Biochemist: The target is a GlcG/HbpS family heme-binding protein from Pseudomonadota.

Target sequence: MTLELASQLASQAIATCTAAGFNVSVVVDDRAGQERVASRSDMAGPHTLVAAREKAYTSASSRVSTQALGERSRAPGGPAYLTYIPGFLLLGGGVPVNAGGEVIGAIGVAGAPSGLQDERCALTAIELLKDKISPGNSH

Starting nanobody, numbered sequentially: DVQLQASGGGSVQAGGSLRLSCVASQNISDFFVMGWYRQVPGSQRERVALIANTATKYAGSVEGRFTISRDNAKNSIYLQMNNLKPEDSAVYYCRAFTRNVYWGQGTQVTVSS

Predicted complex (target, then binder):
């Protein structure tokens, strides 16, 4: 996860959410959960930046979307204790970034009315930048 | 399930134009990204053009010649292909992306010199 790619991902995710009428924060982490970019749109609420950081950190650590991990944690026999890990947030909007089958980092989005809408902004950004994430292989 | 129906392929001479259409079985605003891909036999499918609510993206080889567009009322996307070259000959596929990927059936484009 380079700074250039992380900046493009954050910018695209903010643009996607803004076009849908949502004021969000976006954080992009590398594979080690280290923050490359933190961006807060002008009208995003103060809690959105912290939430975006926790969603990115959770997804980088687990290699799973925060939506899917949240669903697993609430399922019968699932790892409900994950909600107690400091810095974790099991709300939709955190998504791993994958290059050629390897997770290279994660993106977290917060500030839309739902975690699914936050996640849509993240997934749209990844899809639009797929050629920069995985050059020469778009499949 | 989501169904995508591509049409508008055909044969043209170099320098000619074609317009591809793709009709979805559901509201296309539900898709995160839609696009056109093409494949020459023996090669992988390559990305030609993408459209989302915020952006369009083009392969460098088609930029300035091809235009992707969207009509939500008709549940359709289009690819206007101008100044066609023999290198543009391929089977063209419509693709829709959400959490899943959906493909249409291909439409053949053949450009003769």
């Amino acid at each position: 996860m380079t700074l250039e790619l992380a900046s493009q991902l954050a910018s695209q995710a903010i643009a996607t959410c803004t076009a849908a009428g949502f004021n969000v924060s976006v954080v992009v982490d590398d594979r080690a959960g280290q923050e490359r970019v933190a961006s807060r749109s002008d009208m995003a609420g103060p809690h959105t930046l912290v939430a975006a950081r926790e969603k990115a950190y959770t997804s980088a650590s687990s290699r799973v979307s925060t939506q899917a991990l949240g669903e697993r944690s609430r399922a019968p026999g699932g790892p409900a204790y994950l909600t107690y890990i400091p810095g974790f947030l099991l709300l939709g909007g955190g998504v791993p970034v994958n290059a050629g089958g390897e997770v290279i980092g994660a993106i977290g989005v917060a500030g839309a009315p739902s975690g699914l809408q936050d996640e849509r902004c993240a997934l749209t950004a990844i899809e639009l930048l797929k050629d920069k994430i995985s050059p020469g292989n778009s499949h | 399930d989501v169904q995508l129906q591509a049409s508008g392929g055909g044969s043209v001479q170099a320098g000619g134009s074609l317009r591809l259409s793709c009709v979805a079985s559901q509201n296309i605003s539900d898709f995160f990204v839609m696009g056109w891909y093409r494949q020459v036999p023996g090669s992988q499918r390559e990305r030609v053009a993408l459209i989302a609510n915020t952006a369009t993206k083009y392969a460098g080889s088609v930029e300035g010649r091809f235009t992707i567009s969207r009509d939500n009322a008709k549940n359709s996307i289009y690819l206007q292909m101008n100044n066609l070259k023999p290198e543009d000959s391929a089977v063209y596929y419509c693709r829709a992306f959400t959490r899943n990927v959906y493909w249409g059936q291909g439409t053949q484009v053949t450009v003769s010199s």

Structural biologist: Every structure and every verdict on binding here comes from computation, with nothing measured in an experiment.

Biochemist: The first step is R95A, in the nanobody's CDR3. What happens?

Structural biologist: Predicted affinity falls sharply. R95 forms a salt bridge with target E127, and with alanine there the nanobody has no reliable modelled pose. A methyl group supplies neither the charge nor the reach, which suggests that this ion pair anchors the interface. R95 stays.

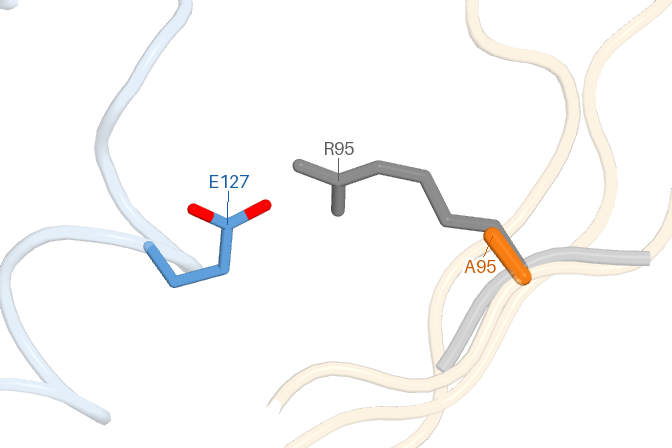
R95A near target E127, with the variant laid onto the earlier pose; in the close-ups, old side chains are gray, new ones orange and target residues blue. The close-ups each come from a single predicted structure, whose polar contacts are dashed; the description keeps to bonds found in a majority of the models.

Biochemist: What about F31Y, in CDR1?

Structural biologist: It ranks far lower. F31 hydrogen-bonds through its backbone to target R120. Y31 instead lies against target A20, F22 and R120, and its backbone bond goes to T124. The added hydroxyl may favor a different seating of the loop, but the contacts alone don't explain so large a loss. The baseline keeps F31.

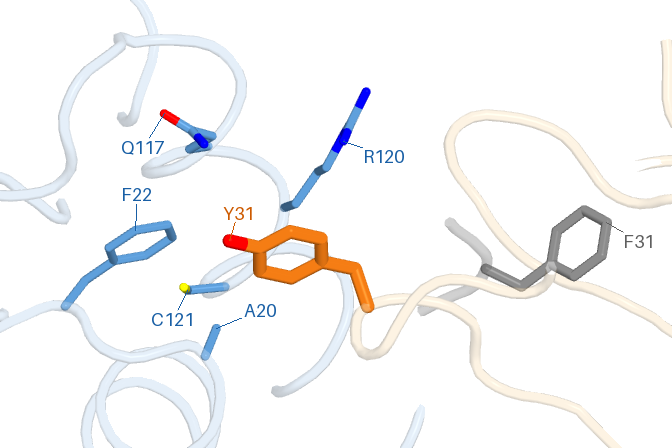
F31Y among target A20, F22, Q117, R120 and C121, with the old binder laid onto the new pose.

Biochemist: And K57R, in CDR2?

Structural biologist: Predicted affinity rises. K57 simply rests against target L128. Arginine keeps that contact, hydrogen-bonds to the L128 backbone and forms a salt bridge with target D131. Its broad guanidinium group can serve several acceptors at once, which probably outweighs having the like charge of target K132 nearby. This becomes the baseline.

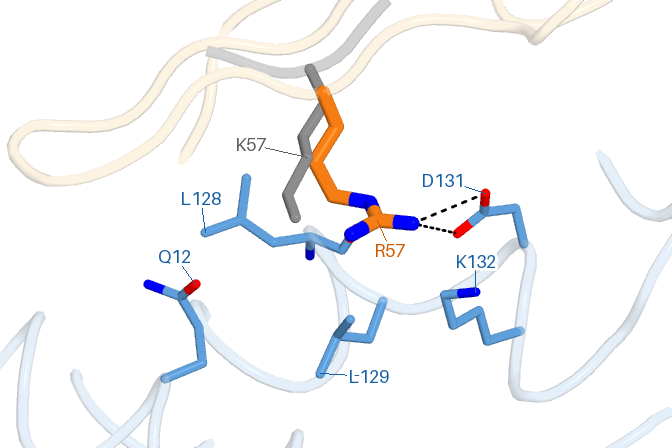
K57R beside target Q12, L128, L129, D131 and K132.

Biochemist: Also in CDR2, how does L50F fare?

Structural biologist: The modelled interaction gets much weaker. L50 touches target L128, leucine against leucine, whereas the phenylalanine variant finds no dependable pose. Both side chains are hydrophobic, so shape is the likely problem: a broad, rigid ring may not fit there. L50 is retained.

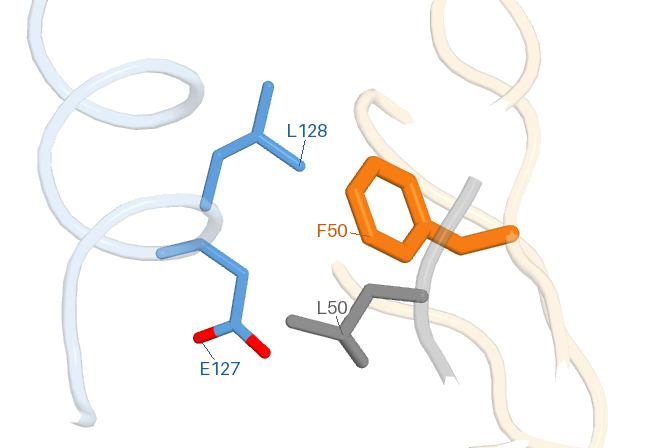
L50F next to target E127 and L128.

Biochemist: What does A52W do, two residues along?

Structural biologist: Predicted affinity decreases steeply. A52 sits against target L128. Tryptophan reaches both L128 and T124, and nanobody N53 gains a hydrogen bond to the backbone of target T16. However, nanobody L50 loses L128, R57 moves away from target K132, and R99 loses a hydrogen bond that the baseline makes to the backbone of target L116. I infer that the bulky indole displaces its neighbors. The swap is dropped.

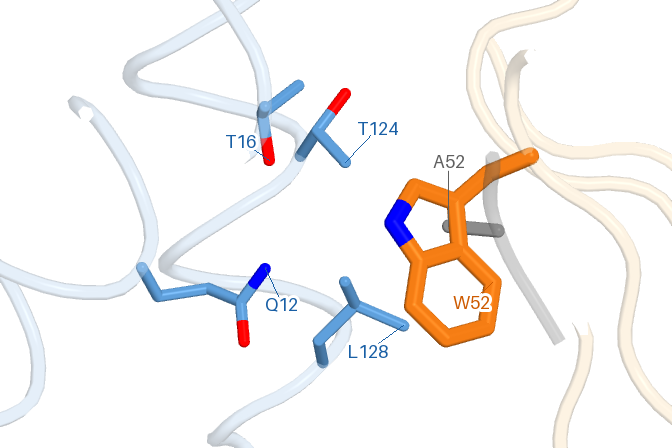
A52W with target Q12, T16, T124 and L128.

Biochemist: Back in CDR3, what comes of F97L?

Structural biologist: That variant ranks lower. F97 spans target L123 and E127, while leucine reaches only E127. Nanobody R99 also loses its bond to the target L116 backbone. The ring seems to cover a stretch of helix that a smaller branched chain cannot, so F97 remains.

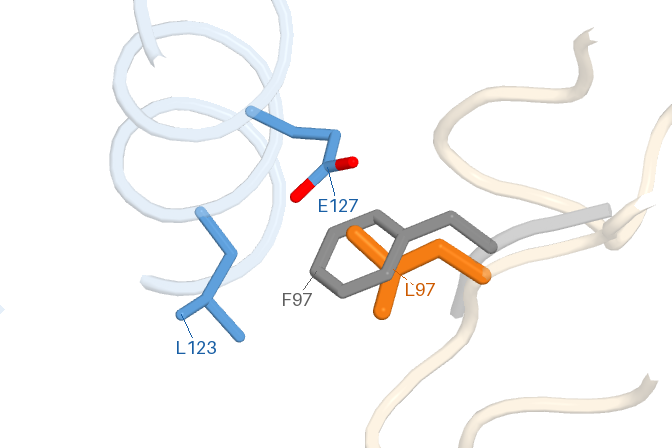
F97L alongside target L123 and E127.

Biochemist: Next is F32Y/A52S/N53I, across CDR1 and CDR2. How does the combination do?

Structural biologist: The modelled interaction gets stronger. Y32 lies against target R120 and L123 just as F32 does, and S52 keeps alanine's contact with target L128. N53 only grazes target A19, whereas isoleucine settles against it. Better nonpolar contact there is a plausible explanation, but the swaps arrive together and none can take the credit. The gain comes even though nanobody R99 loses its bond to the target L116 backbone, so that bond looks dispensable. All three swaps enter the baseline.

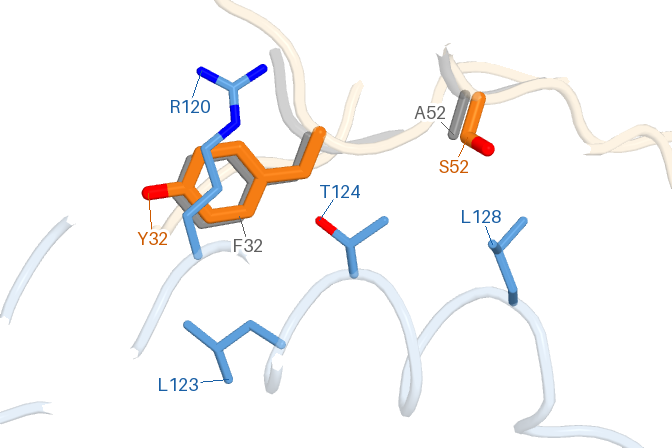
F32Y and A52S with target R120, L123, T124 and L128.

Biochemist: What is the result of T54A, in CDR2?

Structural biologist: Predicted affinity increases. In the starting design, T54 hydrogen-bonds to target Q12 and touches T16, but in the current baseline it rests against target A15. Alanine preserves the A15 contact, and neighboring I53 on the nanobody now reaches target T16 as well. Trimming the side chain probably lets the loop nestle closer to this alanine-rich helix. A54 is carried forward.

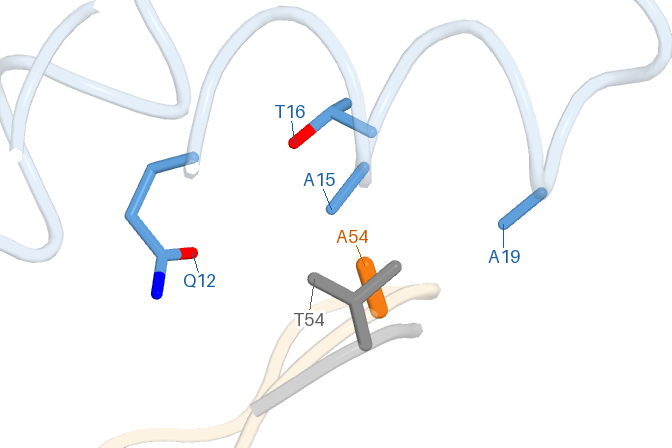
T54A facing target Q12, A15, T16 and A19.

Biochemist: And S29Q, in CDR1?

Structural biologist: Predicted affinity is essentially unchanged. Serine and glutamine both hydrogen-bond to target R120 through the nanobody backbone, so the longer side chain appears to add nothing. The baseline keeps S29.

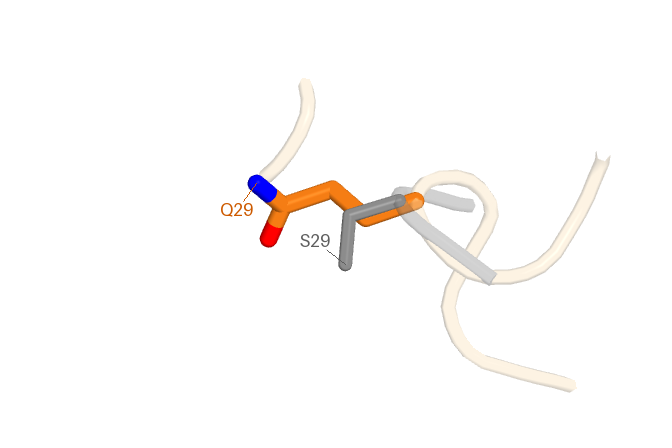
S29Q, with no target residue close enough to be drawn.

Biochemist: How about S52K, in CDR2?

Structural biologist: It ranks much lower. Serine fits against target L128, but with lysine the prediction yields no trustworthy pose. A long, charged chain is probably hard to accommodate against that leucine, which agrees with the apparent lack of room for tryptophan. S52 stays.

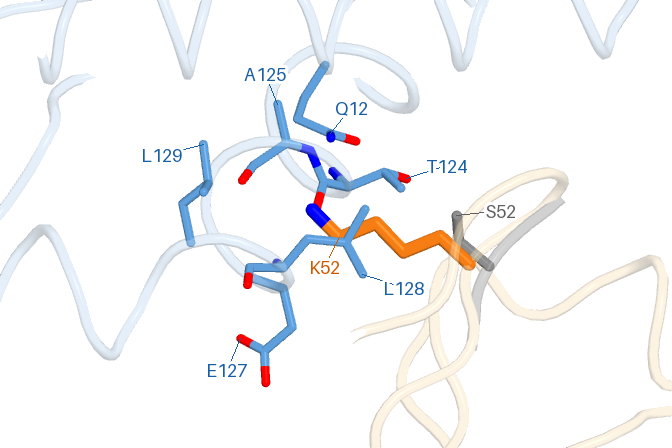
S52K near target Q12, T124, A125, E127, L128 and L129, with the variant laid onto the earlier pose.

Biochemist: What happens with Y32D/L50V/R57Y, in CDR1 and CDR2?

Structural biologist: Predicted affinity falls. D32 trades tyrosine's contacts with target R120 and L123 for a salt bridge to R120. The shorter V50 hardly reaches target L128, and Y57 holds no stable contact, giving up arginine's links to target L128 and D131. Nanobody F31 loses its backbone bond to target R120. The framework residue R47 leaves its salt bridge with target D131 for one with E127, and hydrogen-bonds to the backbones of target E127 and L128.

The new polar contacts apparently fail to make up for what is lost, though the blame can't be assigned to one swap. None is kept.

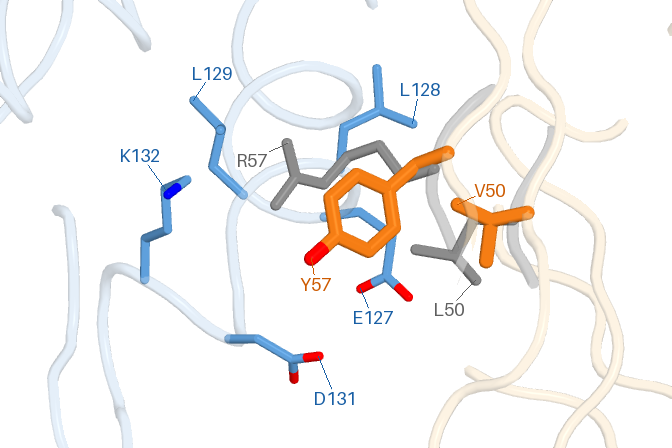
R57Y and L50V beside target E127, L128, L129, D131 and K132.

Biochemist: And S29N/I53V/R95L, with a swap in each CDR?

Structural biologist: The modelled interaction gets weaker. N29 retains the backbone bond to target R120. I53 covers target T16, A19 and A20, but valine, a carbon shorter, holds only A19. L95 cannot form arginine's salt bridge and merely brushes target E127 and H139, while nanobody V101 and W103 pick up contacts with H139. Losing the ion pair is a likely cause, given R95A, but the reduced coverage at position 53 may contribute. The baseline stands.

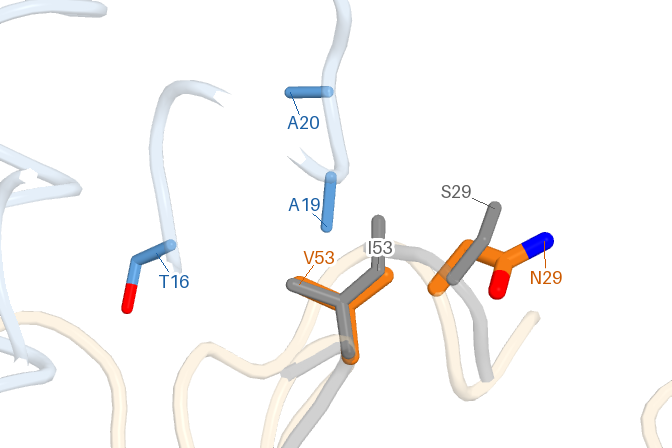
I53V and S29N, shown with target T16, A19 and A20.

Biochemist: What does F97Y do in CDR3?

Structural biologist: It ranks about level with the baseline. Tyrosine covers target L123 and E127 as phenylalanine does. Taken with F97L, this suggests that the aromatic ring matters and the hydroxyl is merely tolerated. F97 is left in place.

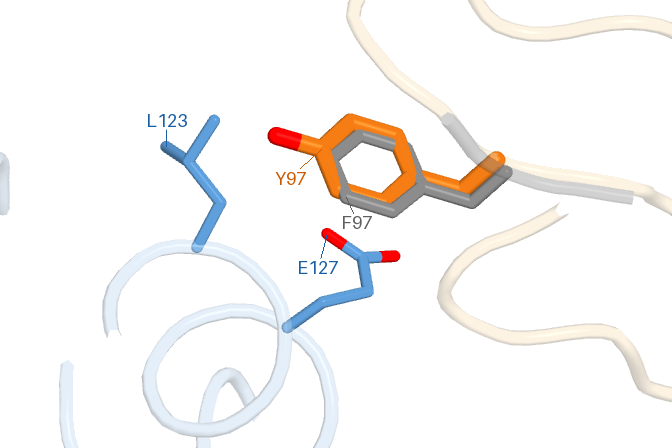
F97Y against target L123 and E127.

Biochemist: How does R57H fare in CDR2?

Structural biologist: Predicted affinity decreases. Histidine makes no lasting contact with the target, so the salt bridge to D131 and both the nonpolar contact and the hydrogen bond with L128 disappear. Nanobody R95 also ends up near the like charge of target K130. Being shorter and mostly neutral, histidine probably can't stand in for arginine, and R57 is retained.

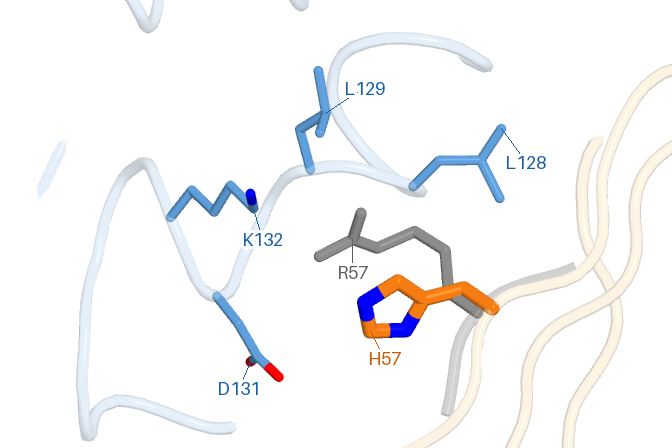
R57H near target L128, L129, D131 and K132.

Biochemist: And S52D, in the same loop?

Structural biologist: Predicted affinity falls a long way. Aspartate keeps serine's contact with target L128, touches T124 and hydrogen-bonds to T16. Meanwhile, nanobody R57 loses its salt bridge to target D131 and moves away from K132. Partly burying a carboxylate beside a leucine is likely to be costly, and it may also disturb that arginine. The swap is not adopted.

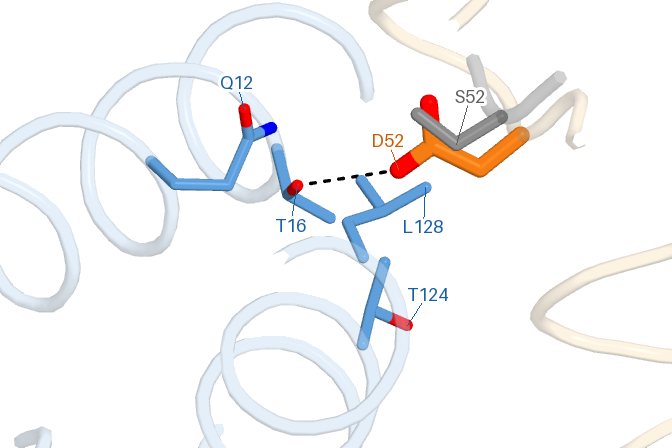
S52D among target Q12, T16, T124 and L128.

Biochemist: Which design comes out best overall?

Structural biologist: The one carrying F32Y/A52S/N53I/T54A/K57R. It ranks far higher than the starting nanobody, and its interface is predicted with confidence.

Final sequence: DVQLQASGGGSVQAGGSLRLSCVASQNISDFYVMGWYRQVPGSQRERVALISIAATRYAGSVEGRFTISRDNAKNSIYLQMNNLKPEDSAVYYCRAFTRNVYWGQGTQVTVSS

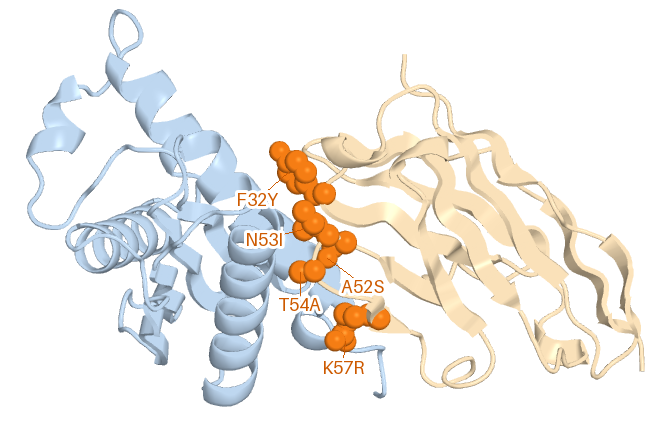
The whole final complex, with the target pale blue, the binder pale orange and the side chains that differ from the start as orange spheres.

Biochemist: So what does this target want from a binder?

Structural biologist: The predictions favor a close nonpolar fit along its helices, with arginines meeting the acidic residues. On the nanobody, R95 pairs with target E127, R57 and R47 with D131, and R99 with E119. Single swaps support arginine at 95 and 57, while 47 and 99 are untested.

Around target L128, the predictions prefer leucine at nanobody position 50 and a small, uncharged alanine or serine at 52, with V33 also in contact. Position 97 does best with phenylalanine or tyrosine over target L123 and E127. In CDR1, a ring at 32 lies against target R120 and L123, and the backbones of 29 and 31 hold R120. Position 29 accepts serine or glutamine, but 31 favors phenylalanine over tyrosine. Against the target helix bearing A15, T16, A19 and A20, alanine is favored at nanobody position 54, along with isoleucine at 53, though that is never tested alone.

The predictions argue against bulk or charge at 52, phenylalanine at 50, leucine at 97 and giving up the arginines at 57 or 95. Extra contacts at a swapped residue are no guarantee of higher predicted affinity, especially when its neighbors lose theirs.